# Side-chain replacements in a minibinder against an RluA family pseudouridine synthase

A tryptophan on a β-strand marks the site studied here, on an RluA family pseudouridine synthase from Bacillota. The 63-residue binder lay against this surface with two helices.

Target sequence, possibly a single domain: MTYDLHFLIEDEDDVNGIRLDSALHSLWDGASRTQIAKAIAAGCVLLNEKRAKPRTIVYTGDTIRLDPTFFSVPPILPEDIALPVLYEDEEFWIINKPAGLITHPTAGVRTNTVVNALLASGRPYSTLLGEERPGIVHRLDAQTSGTLLLAKTDRAALALHDLFREHAVRKHYLAIVEERWETVGKSVDEPIGRHPVKPQKQAVLPNGREAYSFFVTREACDEASLMDVWITTGRTHQIRVHAAYCKHPVVGDTIYGFRRQRHRFSHHLLHAWKLSFLHPFSHQRISVTASFDDEFQRAFALYGFAEPSQDEIETEDTK

Starting binder: MKLEDRLLLAWEEFLDPKEAIIRAVKKAPVSPEEKKEILRESLKPLIDNFLEEVEKIYKKSKR

That tryptophan, W230, shared the target surface with F214, V216 and Y212, and with the charged R170. Each variant was compared with the parent sequence, meaning the best design up to that point. All structures and binding changes were computed, and none was measured.

## D16E + K26H

In the binder's first helix, D16 formed a salt bridge with target R170 and rested on W230, while K26 had no stable contact. The variant was predicted to associate far less readily than the parent sequence. No reliable bound arrangement emerged. Glutamate keeps the charge but reaches farther, which may have disturbed the bridge, although K26H could also have contributed.

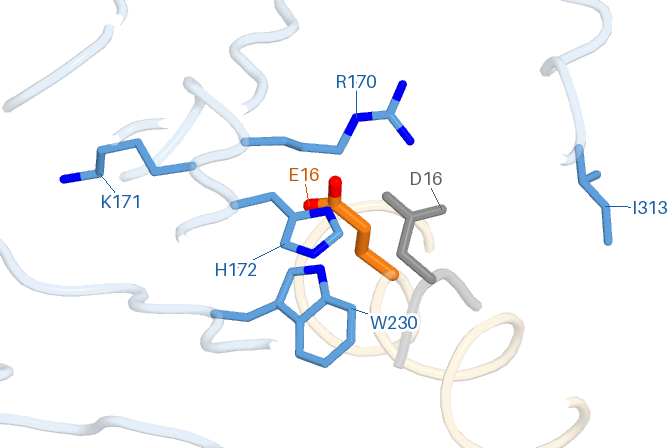
The D16E replacement, with the old side chain in gray, the new one in orange, and target residues including R170 and W230 in blue. Each close-up shows one of several predicted models, with close polar atoms joined by dashes; the text counts only contacts that most of the models share.

## R6Q + P17G

Binder R6 only grazed target E166, whereas P17 lay against F214 and W230. Together the replacements severely hurt predicted binding, and the complex could not be modelled with confidence. Glycine leaves no side chain to cover the aromatic rings and makes a helix more flexible, so it was the likelier cause.

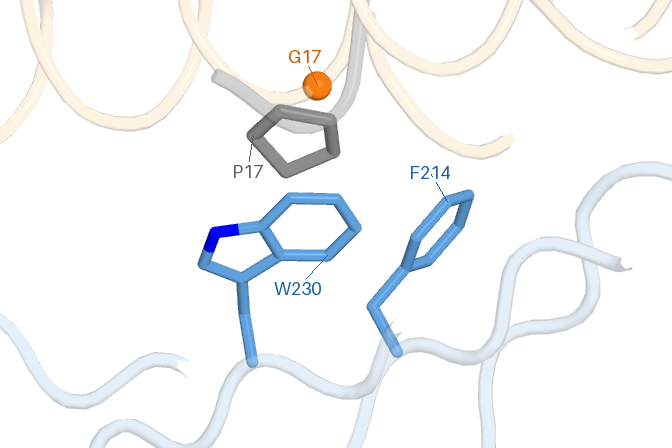
P17G beside target F214 and W230, with the variant superimposed on the earlier design's pose.

## D16E + P45S

Binder D16, the partner of R170 and W230, was replaced along with P45, a second-helix residue that brushed target S187, Y212 and F214. Predicted recognition was far poorer than in the parent sequence, again without a dependable placement. The recurrence cast suspicion on D16E, though it was never tested alone.

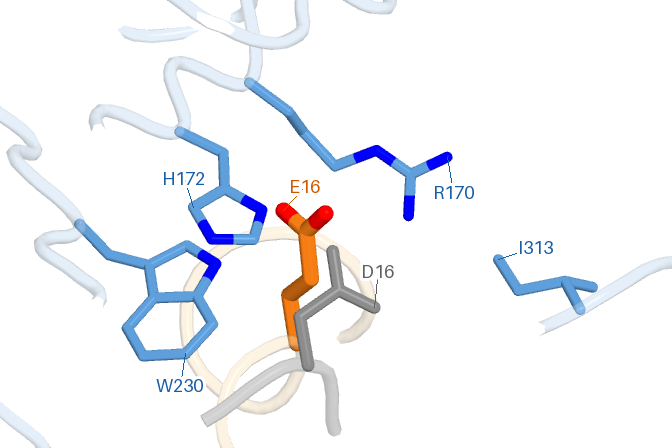
D16E with target R170, H172, W230 and I313.

## P17I + N49F

Binder P17 covered target F214 and W230, and N49, in the second helix, touched only Y212. The predicted affinity conferred by these replacements exceeded that of the parent sequence, and both were carried forward.

I17 kept the proline's partners, while F49 spread across Y212, S213, F214 and T232. Elsewhere, binder M1, L9 and E13 gained packing on L278, R170 and W230, respectively, and D16 lost its contact with W230. More nonpolar surface against the aromatic patch probably helped, but the credit belonged to the pair.

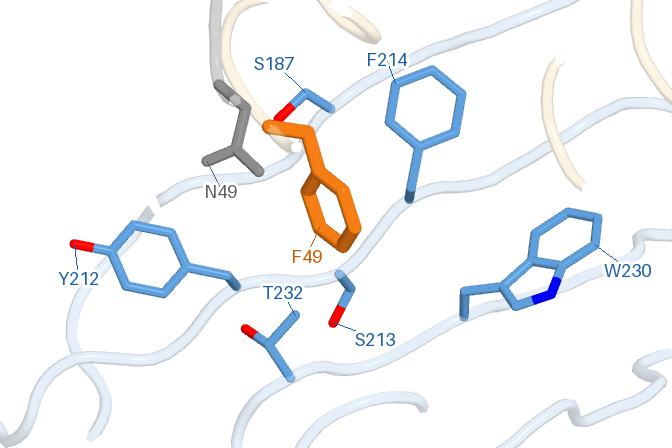
N49F with target residues including Y212, S213, F214 and T232.

## E13T + L46A

Binder E13 lay against target R170 and W230, and L46 against F214. The binder bearing both replacements outperformed the parent sequence in the prediction and took its place.

T13 hydrogen-bonded to R170 while staying on W230, and A46 still reached F214. Binder E12 gained packing and a backbone hydrogen bond with R170, and D16 returned to W230. The shorter side chains may have let the helices settle closer to the target.

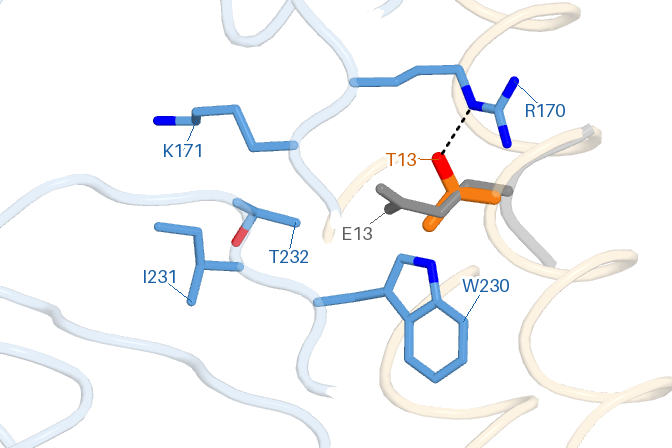
E13T with target residues including R170 and W230.

## A20V + F49L

Binder A20 sat on target V216 and W230, while F49 now spanned Y212, S213, F214, I231 and T232. Next to the parent sequence, this variant was predicted to bind worse.

V20 added a contact with D228, but L49 retained only Y212 and F214. Binder E52 left Y212 and approached the like-charged D189, and E53 lost its hydrogen bond to H167. Leucine probably could not reproduce the broad footing of the phenyl ring.

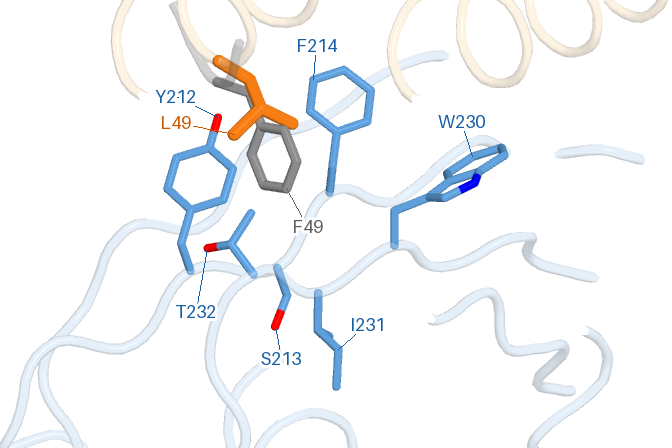
F49L with target residues including Y212, F214, I231 and T232.

## P45S + E52K

Binder P45 rested on target F214, and E52 touched Y212 near the like-charged E210. The variant was predicted to associate about as readily as the parent sequence, which was retained.

S45 hydrogen-bonded to S187, K52 formed a salt bridge with D189, and F49 lost I231. Exposed polar bonds may gain little over bonds to water. The tolerance of S45 here, albeit in a different background, strengthened the earlier suspicion of D16E.

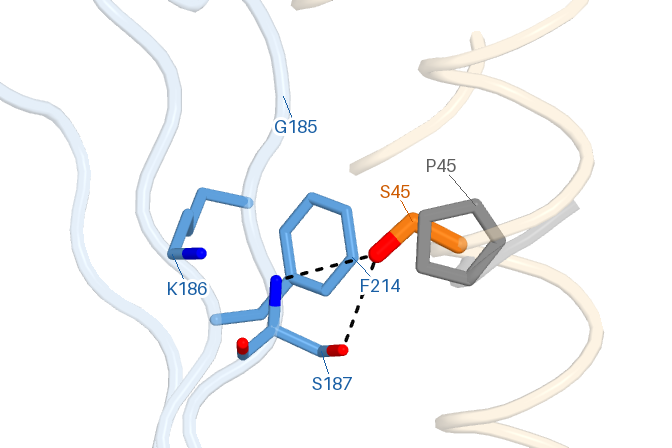
P45S with target G185, K186, S187 and F214.

## A20L + F49L

These replacements again removed the binder's alanine from target V216 and W230, and its phenylalanine from the patch around Y212 and F214. They greatly hurt predicted binding.

L20 touched D228 and W230 but not V216, L49 held only F214, and binder E52 left Y212. This variant differed from A20V + F49L only at position 20, so leucine suited that position less well than valine in this background, perhaps because it gave up V216.

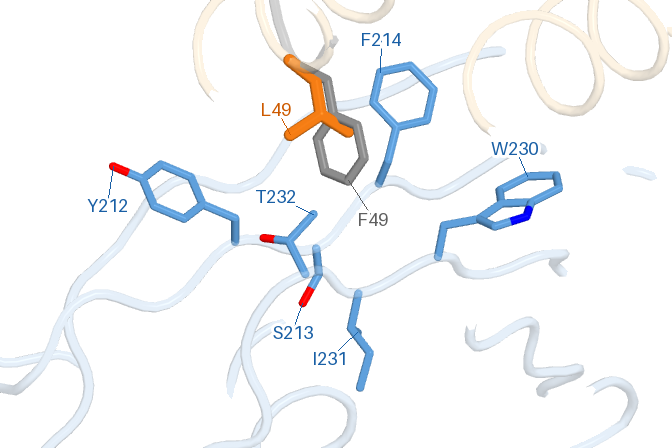
F49L amid target residues including Y212, S213, F214 and W230.

## R6I + I17L

Binder R6 skimmed target E166, and I17 lay on F214 and W230. Predicted recognition was poorer than in the parent sequence.

I6 reached A168, L17 kept the same aromatic partners, and binder F49 and K56 gained contacts. However, E12 lost its packing and backbone hydrogen bond with R170. A shift of the first helix could account for the decline, but either replacement might have caused it.

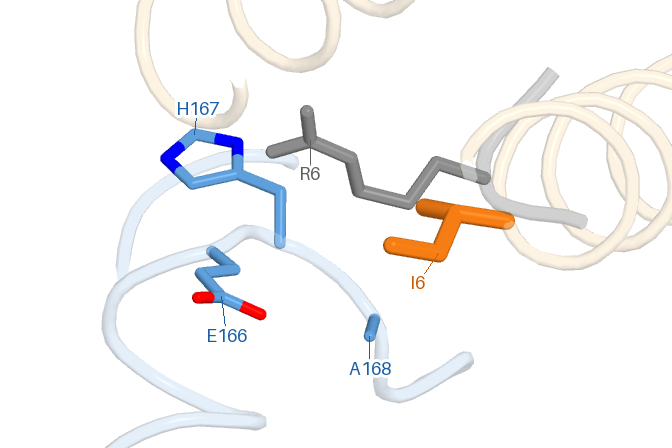
R6I with target E166, H167 and A168.

## D5S + E41A

Binder D5 lay against target L278, and E41 made only glancing contact with G185. The predicted affinity roughly equalled that of the parent sequence, and neither replacement was kept. S5 and A41 merely brushed the same partners, suggesting that these peripheral positions contributed little.

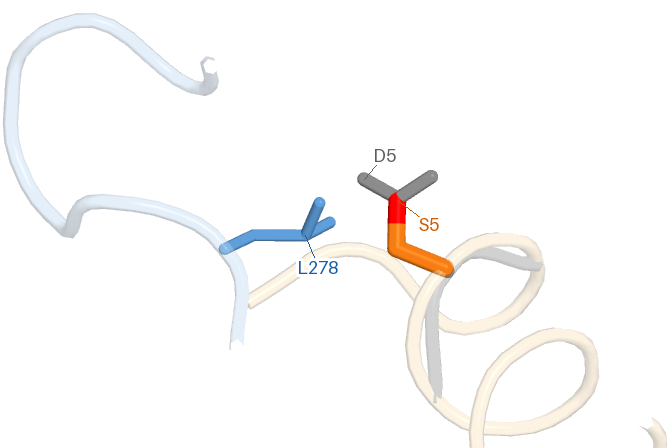
D5S beside target L278.

## L9W + I17S

Binder L9 packed against target A168 and R170, and I17 against F214 and W230. In the prediction, the binder bearing these replacements underperformed the parent sequence by a wide margin.

W9 kept R170 but exchanged A168 for S276, F277 and R285, and binder E12 lost its backbone hydrogen bond to R170. S17 still touched both rings, though a small polar side chain would cover them poorly. Bulk at position 9, lost nonpolar surface at 17, or both could have been responsible.

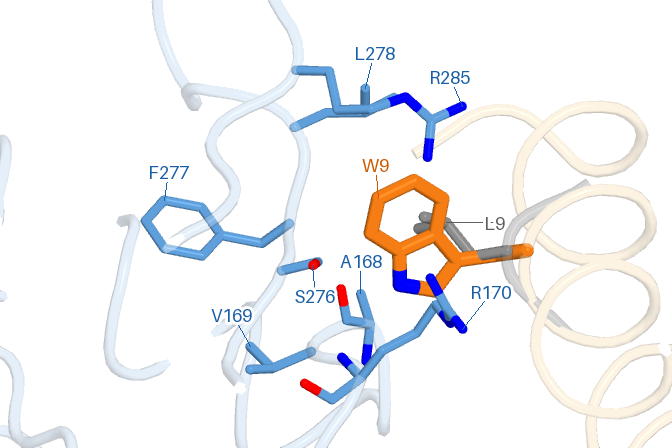
L9W with target residues including A168, R170, F277 and R285.

## A20Y + E52L

Binder A20 contacted target V216 and W230, and E52 lay on Y212 near E210. Next to the parent sequence, the variant was predicted to bind about equally well, and it was not adopted.

Y20 left V216, packed against H172, R218, D228 and W230, and hydrogen-bonded to E312. L52 kept Y212 without the charge repulsion, while F49 lost I231. Position 20 could therefore accommodate a large residue, possibly because tyrosine's new contacts offset the loss of V216.

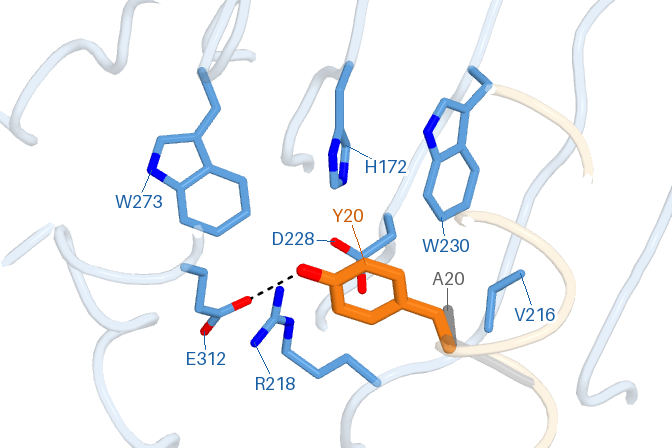
A20Y with target residues including H172, R218, D228, W230 and E312.

## P45S + F49I

Binder P45 touched target F214, and F49 covered the patch from Y212 to T232. The variant was predicted to associate less readily than the parent sequence.

S45 stayed on F214 without bonding to S187, and I49 reached only S187 and F214. Because P45S had been tolerated alongside E52K, loss of the aromatic ring was the likelier explanation.

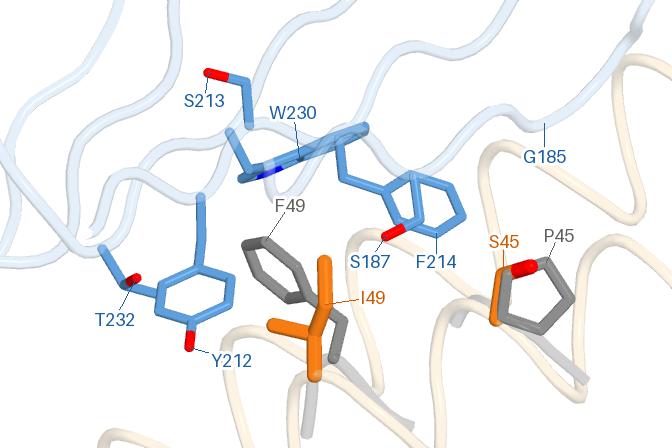
P45S + F49I with target residues including S187, Y212, F214 and T232.

## A46M + F49W

Binder A46 and F49 both lay on target F214, with F49 extending to Y212, S213, I231 and T232. The replacements hurt predicted binding considerably.

M46 kept F214, but W49 held only Y212 and T232. Binder E52 left Y212 and came near D189, and E53 lost its hydrogen bond to H167. Enlarging two side chains on neighbouring turns probably crowded the second helix out of position.

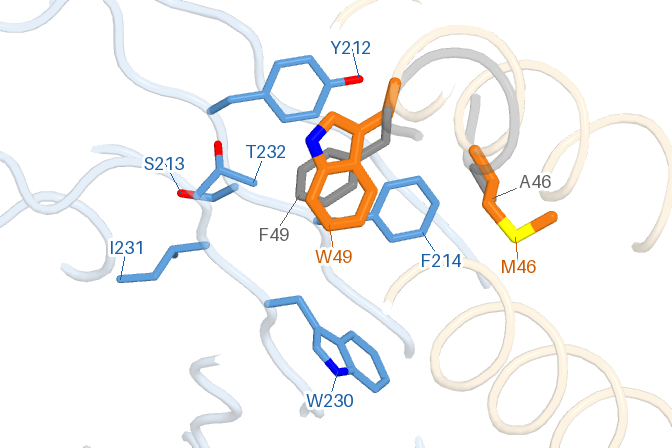
A46M + F49W with target residues including Y212, F214 and T232.

## What the predictions favor at this site

The best design carried E13T + P17I + L46A + N49F. It was predicted to bind better than the starting binder, with a confidently modelled interface.

Final binder: MKLEDRLLLAWETFLDIKEAIIRAVKKAPVSPEEKKEILRESLKPAIDFFLEEVEKIYKKSKR

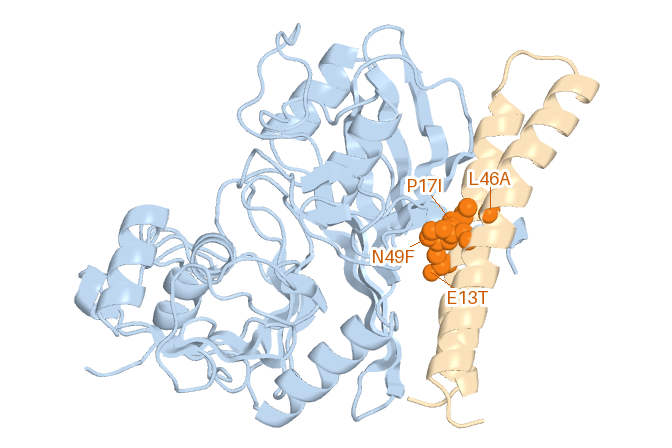
The final complex, with the target in pale blue, the binder in pale orange, and side chains that differ from the start as orange spheres.

Because replacements came in pairs, the preferences at single positions remain inferences. The predictions favored nonpolar cover over target F214 and W230, with isoleucine at binder position 17, supported by A20 and I21 over V216. They also favored phenylalanine at 49 across Y212, F214 and T232, with a small alanine at 46. Around target R170, the preferred arrangement was leucine at 9, short polar residues at 13 and 16 (threonine and aspartate), and E12 making both a salt bridge and a backbone hydrogen bond.

Binder positions 5, 41, 45 and 52 tolerated change without predicted gain, as did tyrosine at 20. The predictions argued against glutamate at 16, against glycine, serine or leucine at 17, and against leucine at 20. They likewise disfavored leucine, isoleucine or tryptophan at 49 and, less certainly, added bulk at 9 or 46.